Fitting a nanobody to a hookworm receptor L-domain

How does a small binder hold a site made of short stretches of strand and loop, where prolines and other nonpolar groups lie beside charged side chains and exposed backbone? Covering nonpolar surface pays only if the shapes agree, and any polar group buried along the way needs a partner to replace its water. Here the target is a receptor L-domain-containing protein from Ancylostoma ceylanicum, and the binder is a 112-residue nanobody. Every structure and binding outcome is computed; none has been measured.

Target sequence: MSCMLLTRTTTNTTIECAMPPHLDSNVDFGDCTHLYGPLLVRSDVSHVKLSGKTSEYIYTGCIRINNTKLVDLSFLEKFRDFTAMPNCQQYIAGNEELCVEDPSELREWFPGINIYDNMEPCGDHQCYGGAVTESYLEETAECTTRVGDLIITQWHGKPPNINILYKTKEIHGRLIIYHNQGLGDFDYFKNVEKIGKPSIRGGFAPLT

Starting nanobody: EVQLVESGGGLVQAGGSLRLSCVASGIDVEESSLAWYRQPPGNERDWVATIVLSVTAYADSVKGRFTVSRDNAKNTLYLQMNSLEPEDTATYYCWDMFQDIWGQGTLVTVSS

Computed backbone of the complex, before any changes:
Amino acid sequence: MSCMLLTRTTTNTTIECAMPPHLDSNVDFGDCTHLYGPLLVRSDVSHVKLSGKTSEYIYTGCIRINNTKLVDLSFLEKFRDFTAMPNCQQYIAGNEELCVEDPSELREWFPGINIYDNMEPCGDHQCYGGAVTESYLEETAECTTRVGDLIITQWHGKPPNINILYKTKEIHGRLIIYHNQGLGDFDYFKNVEKIGKPSIRGGFAPLT
Amino acid sequence: EVQLVESGGGLVQAGGSLRLSCVASGIDVEESSLAWYRQPPGNERDWVATIVLSVTAYADSVKGRFTVSRDNAKNTLYLQMNSLEPEDTATYYCWDMFQDIWGQGTLVTVSS
């Protein structure tokens, strides 16, 4: 990854960088603040984790995500300050594991983006919780709601299919994490919108 | 109707220089996102360099030795390769990222 340094005497430094030809699972943009070029994702990638000092990039490009193993699009939030390149045709298409429940934000961020031929229908898929292992994740790969406690314990490094957890929107129980090694960055529940037991009055109470 | 035609490959001694050209038709090089790739004998294609607007990026293995540029009047993308090494031996391709169109390639052989 190569950056062109453009420095001013102000409080912020502008560093312009070209997008890599394809995003991998882990992408480190370093000190880049401005990104240029089409956004493509390598076909075997299930989740993109972005590293760098910038919380949101000034992006000039074109979203072209097709035929990947992506399970979520949360990383696109960092590219919402967006200017389309000339002759840009944008799409998120043919991603067999990707359910786009409400494309309205994506269309707001990336005007004219076409979203089709992904995982349809998007449903509320419920599974029981339990000890989170490679086999548990494989058996619960379509679930968005997990009923009961999720227990993450005795890991020696992350399971290869850990990215399935990014699909989780609700946990109707506790998330219990203890006695693990090699967790590193642990953000797999960042898409969870509700956690705890549903109350009789229709709300959720957080658990510890 | 988009076509990319590479040229300028050949045999060169280690330490030498070579400039590759990619002549485009059906697109404007100025407004395109273009890249150079290379395929060493018996291996997969490896990324070499990218140019988008005025911004360039290079693979670590070629930084400081290779320079990508373009001539908008000739609608041509260039790869200037200096300080060539035997490991640079490959067929070099240009690629239009938006159109997903490749040229047919030009062979570079670097002898020791």

Numbering is sequential along each chain, with no antibody scheme applied. In the starting model, the nanobody's CDR2 residues Val52, Leu53 and Val55 gather around the target's Tyr36. Ser33 of CDR1 and Met97 and Phe98 of CDR3 meet the target's Pro38, while framework Tyr37 and Trp47 rest against its Pro21. This design is the current lead as we begin.

1. With valine 52 to phenylalanine and phenylalanine 98 to serine, the predicted interaction is greatly weakened. In the current lead, Val52 lies against the target's Tyr36, Gly37 and Met85. Phe98 covers the target's Pro38, Cys62, Arg64 and Met85, and forms a backbone hydrogen bond to Arg64. The variant has no reliable placement. A ring may crowd the first site and serine may leave the second underfilled, but the two effects cannot be separated.

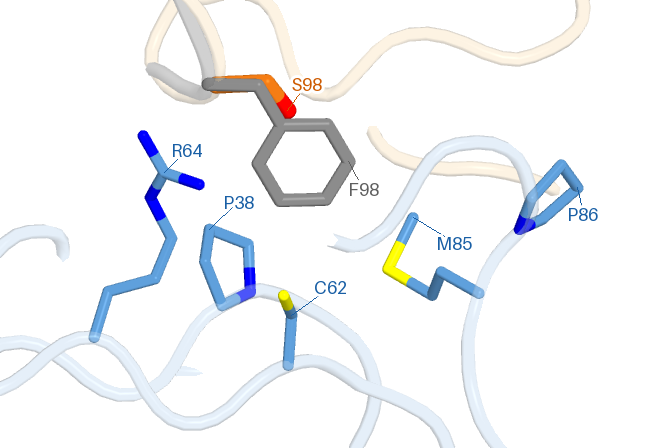
Phenylalanine 98 to serine, overlaid on the earlier pose near Pro38, Cys62, Arg64 and Met85, with the old side chain gray, the new one orange and target residues blue. These views use one predicted model apiece and draw its polar contacts as dashes; the description keeps to bonds found in a majority of the models.

2. The computed affinity of the serine 33 to tyrosine variant comes out far behind the current lead's. The small CDR1 serine sits directly against the target's Pro38, and with tyrosine there the model finds no convincing complex. The likely explanation is too little room for a phenol ring.

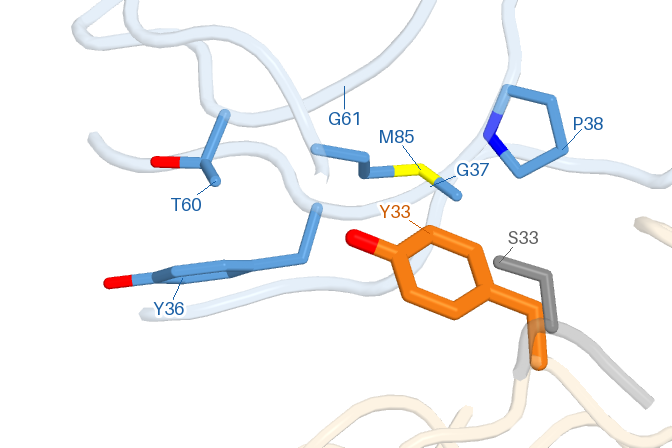
Serine 33 to tyrosine, with the target's Tyr36, Gly37, Pro38 and Met85.

3. If we change methionine 97 to phenylalanine, predicted affinity decreases. Met97 reaches from CDR3 to both Pro21 and Pro38 of the target, whereas the variant's pose is uncertain. Both residues are hydrophobic, so I suspect shape: a flexible chain can adapt to two proline rings more readily than a rigid aromatic can.

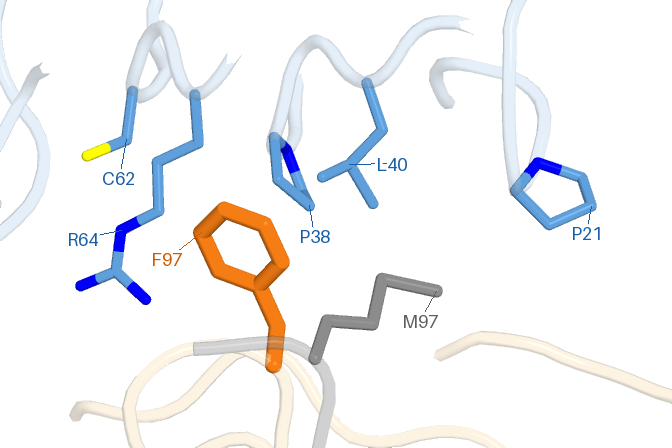
Methionine 97 to phenylalanine, with the target's Pro21, Pro38 and Leu40.

4. The leucine 53 to lysine variant is modelled to bind much less tightly than the current lead. Leu53 gives the target's Tyr36 a nonpolar neighbour, and the lysine version cannot be placed with confidence. Trading a branched hydrocarbon for a mobile, charged chain probably spoils that packing.

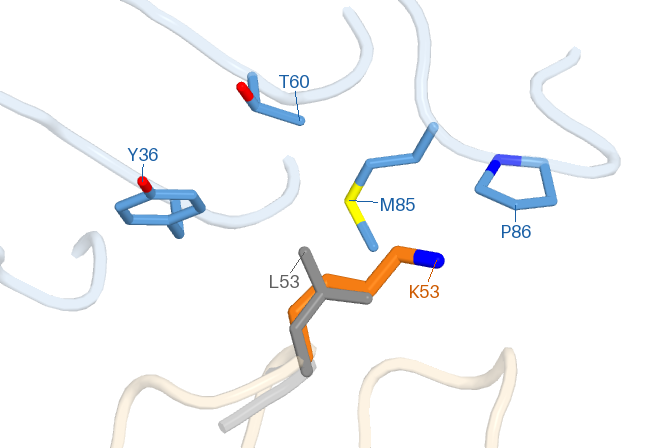
Leucine 53 to lysine, superimposed on the earlier pose beside the target's Tyr36, Thr60 and Met85.

5. For leucine 53 to proline, we'd expect far weaker binding. Again no dependable pose emerges. Proline is nonpolar, but it lacks leucine's reach toward the target's Tyr36 and restricts the CDR2 backbone, either of which could matter.

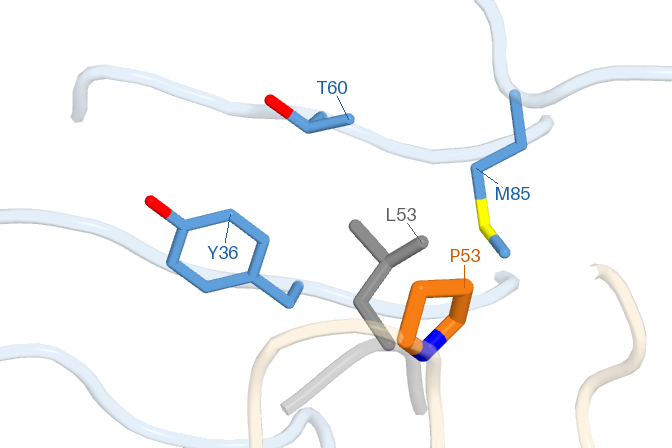
Leucine 53 to proline, set on the earlier pose with the target's Tyr36, Thr60 and Met85.

6. Combining valine 52 to arginine with serine 54 to glutamate sharply weakens the modelled interaction. Ser54 has no persistent target contact, while Val52 is tucked against the target's Tyr36, Gly37 and Met85. The variant's docking is unresolved. A long, charged arginine in that nonpolar spot is the natural suspect, although the glutamate may contribute.

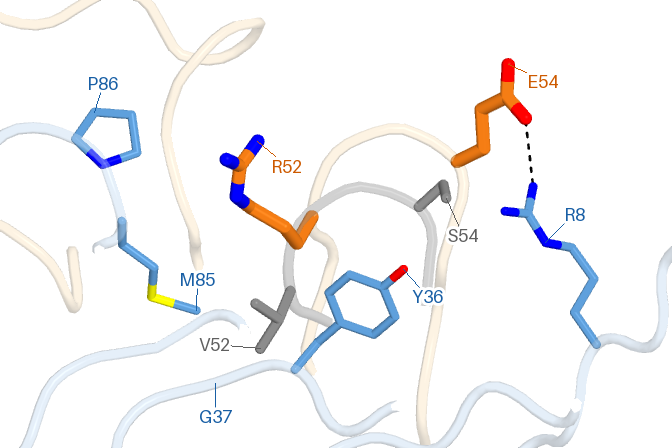
Valine 52 to arginine and serine 54 to glutamate, with the target's Arg8, Tyr36, Gly37 and Met85.

7. The predicted affinity of the alanine 57 to threonine variant falls behind the current lead's. Ala57, in CDR2, only grazes the target's Ala18, yet the threonine version loses a well-defined pose. So faint a contact does not really explain the result.

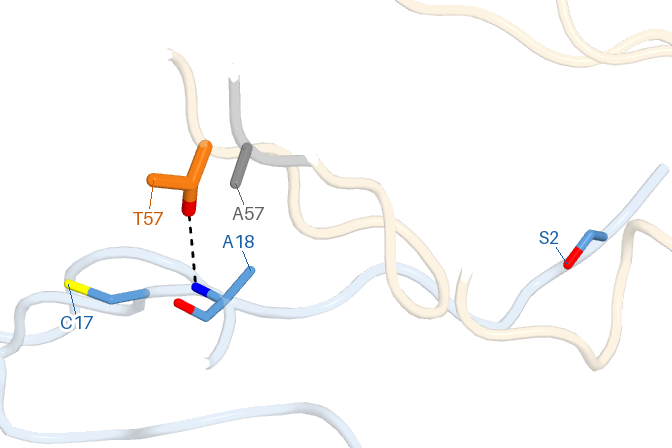
Alanine 57 to threonine, with the target's Ser2, Cys17 and Ala18.

8. With leucine 53 to aspartate and tyrosine 58 to histidine, affinity will probably drop steeply. Tyr58 makes no regular contact with the target, and the variant yields no trustworthy complex. A short carboxylate seems a poor replacement for leucine against the target's Tyr36, though this pair does not isolate it.

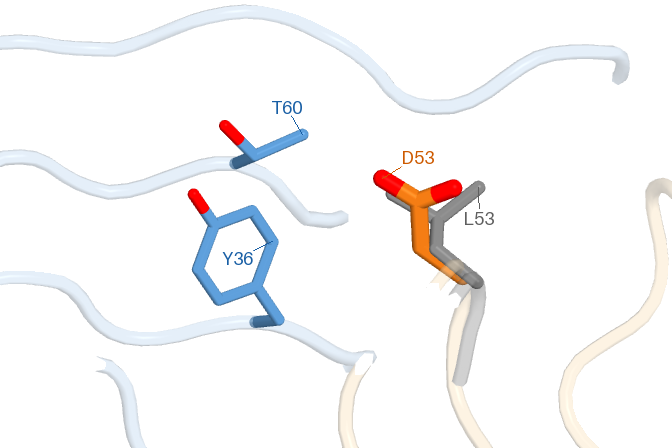
Leucine 53 to aspartate, overlaid on the earlier pose near the target's Tyr36 and Thr60.

9. The phenylalanine 98 to leucine variant is predicted to bind much more tightly and becomes the current lead. Leu98 keeps the contacts with the target's Pro38, Cys62 and Arg64, including the backbone hydrogen bond, but gives up Met85. Meanwhile Glu31 of CDR1 comes to rest against the target's Pro86. My inference is that a more compact hydrophobic side chain lets the neighbouring loops seat better, so that fit outweighs the lost contact.

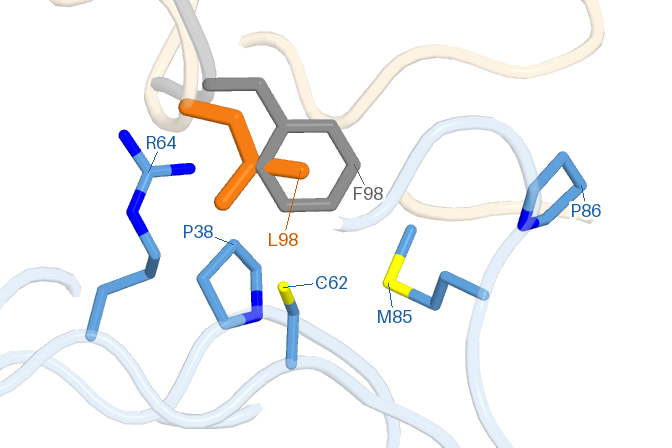
Phenylalanine 98 to leucine, with the target's Pro38, Cys62, Arg64, Met85 and Pro86.

10. For glutamate 31 to histidine together with leucine 53 to threonine, we'd expect weaker binding than the current lead's. His31 does not hold the contact with the target's Pro86, Thr53 only brushes its Tyr36, and Val52 loses touch with its Met85. Packing thins around both edits, so either could be responsible.

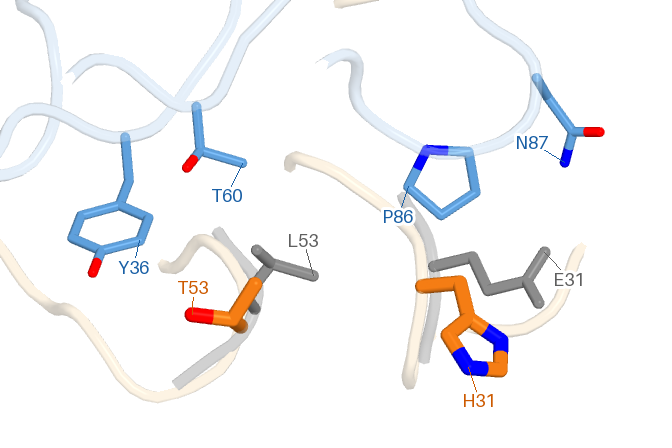
Glutamate 31 to histidine and leucine 53 to threonine, with the target's Tyr36, Thr60, Pro86 and Asn87.

11. With leucine 53 to isoleucine and leucine 98 to methionine, the computed interaction is weakened. Ile53 still meets the target's Tyr36. Met98 retains the target's Pro38 and Cys62 and the backbone hydrogen bond, but now lies against Cys88 instead of Arg64. The contacts offer no clear cause for the loss, though the pair suggests that hydrophobicity alone is not enough.

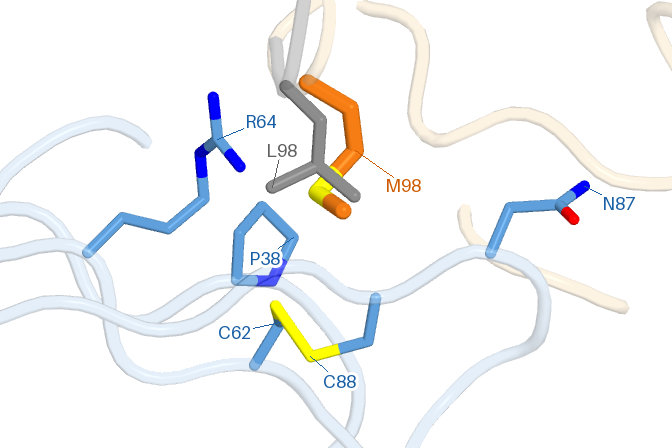
Leucine 98 to methionine, with the target's Pro38, Cys62, Arg64 and Cys88.

12. The modelled affinity of the leucine 53 to glutamine variant comes out far behind the current lead's. Where leucine sits firmly against the target's Tyr36, glutamine merely skims Tyr36 and Thr60. It has the length but ends in a polar amide, which supports the idea that this position needs nonpolar bulk.

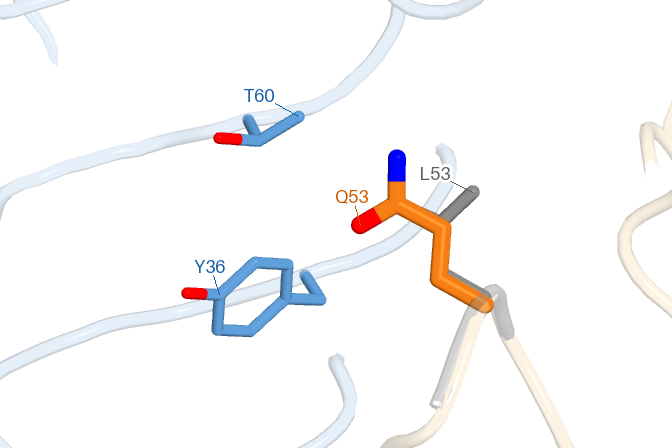
Leucine 53 to glutamine, with the target's Tyr36 and Thr60.

13. Given threonine 50 to histidine and methionine 97 to valine, predicted affinity goes down. In CDR2, His50 replaces a glancing contact with the target's Ala18 by a hydrogen bond to the backbone of its Met19. Val97 keeps the target's Pro38 but exchanges Pro21 for Leu40. The shorter side chain may cost more than the bond returns, or the histidine may itself fit poorly; a new hydrogen bond does not guarantee a gain.

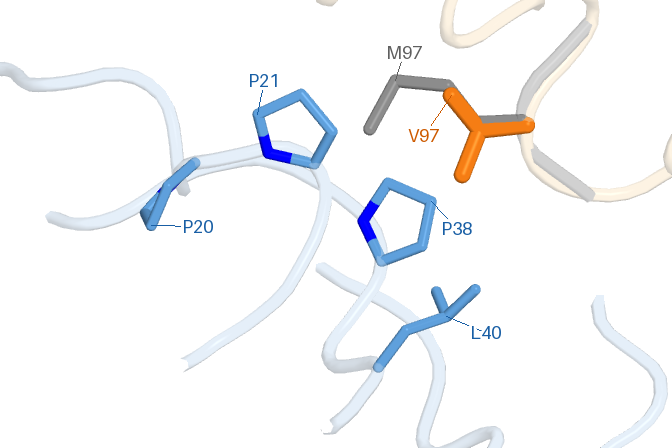
Methionine 97 to valine, with the target's Pro20, Pro21, Pro38 and Leu40.

14. The variant carrying alanine 57 to threonine and leucine 98 to glutamate is expected to bind far less tightly than the current lead. No credible pose remains. One might imagine glutamate pairing with the target's Arg64, but it would also bring charge against Pro38 and Cys62, where leucine lies. Thr57 was already unfavourable alone, so the glutamate cannot take all the blame.

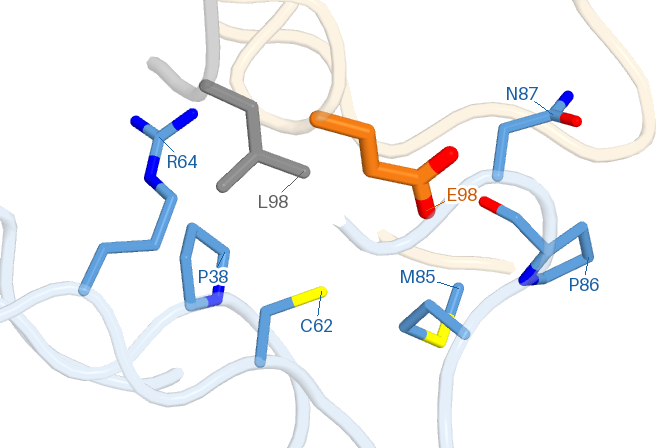
Leucine 98 to glutamate, with the target's Pro38, Cys62, Arg64 and Met85.

15. For valine 52 to leucine, we'd expect much weaker binding. Leu52 still reaches the target's Tyr36 and Met85 but leaves Gly37, and the nanobody shifts. Its Trp47 moves from the target's Pro21 to Cys17 and Ala18, Ser33 loses Pro38, and Glu31 trades Pro86 for a backbone hydrogen bond to Asn87. One extra carbon appears enough to displace the binder, consistent with the poor showing of both earlier variants that enlarged this residue.

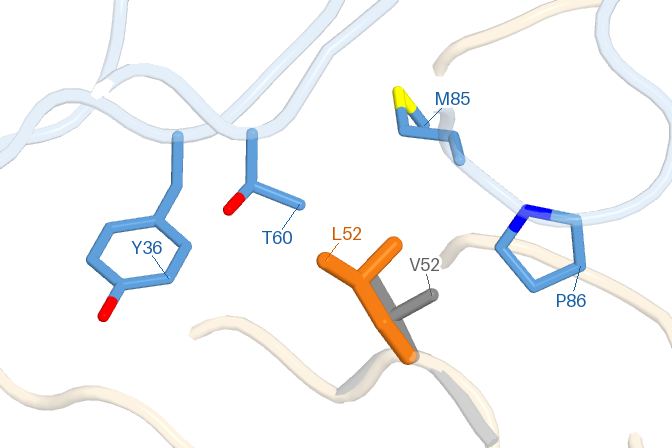
Valine 52 to leucine, with the old binder laid onto the new pose beside the target's Tyr36, Thr60, Met85 and Pro86.

16. With serine 33 to alanine and leucine 53 to phenylalanine, the predicted interaction is strengthened, and this variant becomes the current lead. Ala33 keeps the contact with the target's Pro38 while shedding a hydroxyl. Phe53 extends beyond the target's Tyr36 to Thr60 and Met85, and Leu98 now lies against Met85 rather than Arg64, keeping its hydrogen bond. A broader nonpolar face at 53 and a small nonpolar group at 33 both make chemical sense, but neither is tested alone.

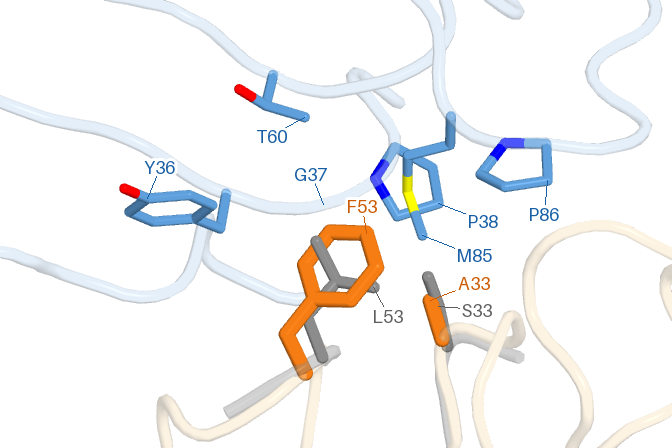
Leucine 53 to phenylalanine and serine 33 to alanine, with the target's Tyr36, Pro38, Thr60 and Met85.

17. The computed affinity of the threonine 56 to leucine variant comes out about even with the current lead's. Neither side chain at this CDR2 position makes a lasting target contact, so the added hydrophobic surface presumably has nothing to cover. The edit is not kept.

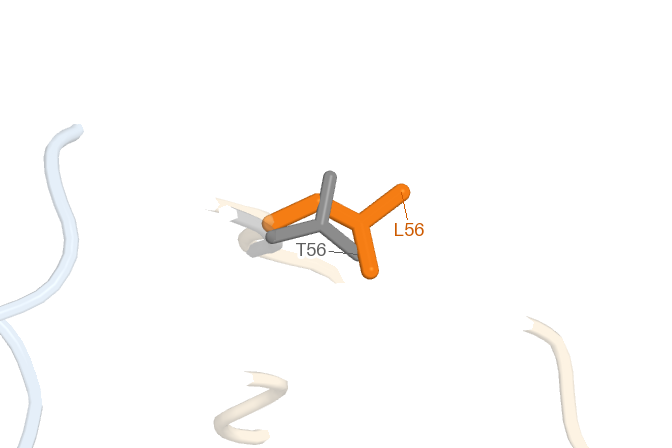
Threonine 56 to leucine, with no target residue close enough to be drawn.

The best design is variant 16, carrying serine 33 to alanine, leucine 53 to phenylalanine and phenylalanine 98 to leucine. Its interface is confidently modelled, and it is predicted to bind far better than the starting nanobody.

Final nanobody: EVQLVESGGGLVQAGGSLRLSCVASGIDVEESALAWYRQPPGNERDWVATIVFSVTAYADSVKGRFTVSRDNAKNTLYLQMNSLEPEDTATYYCWDMLQDIWGQGTLVTVSS

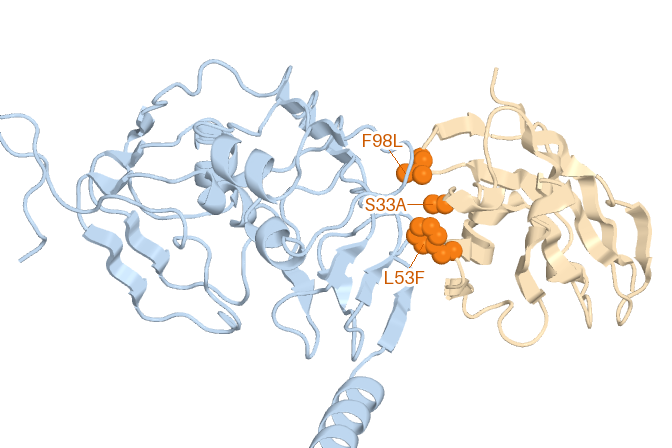
The whole final complex, with the target pale blue, the nanobody pale orange and the side chains that differ from the start as orange spheres.

For this target, the predictions favor closely sized nonpolar side chains around its Tyr36, Pro38 and Met85. On the nanobody, that means a compact valine at 52 beside a broad phenylalanine at 53, a small residue such as alanine at 33, and a flexible methionine at 97. Position 98 does best with leucine, against the target's Pro38, Cys62 and Met85 and with a backbone hydrogen bond to Arg64. Around this core, the nanobody's Glu31 meets the target's Pro86, Trp47 meets Pro21, Trp95 meets His22 and Leu40, and Val55 spans Glu16 to Ala18 and Tyr36, though none of these is varied alone. The models argue against enlarging 52, placing aromatic rings at 33, 97 or 98, using threonine at 57, putting proline at 53, or introducing polar or charged side chains at 53 or 98.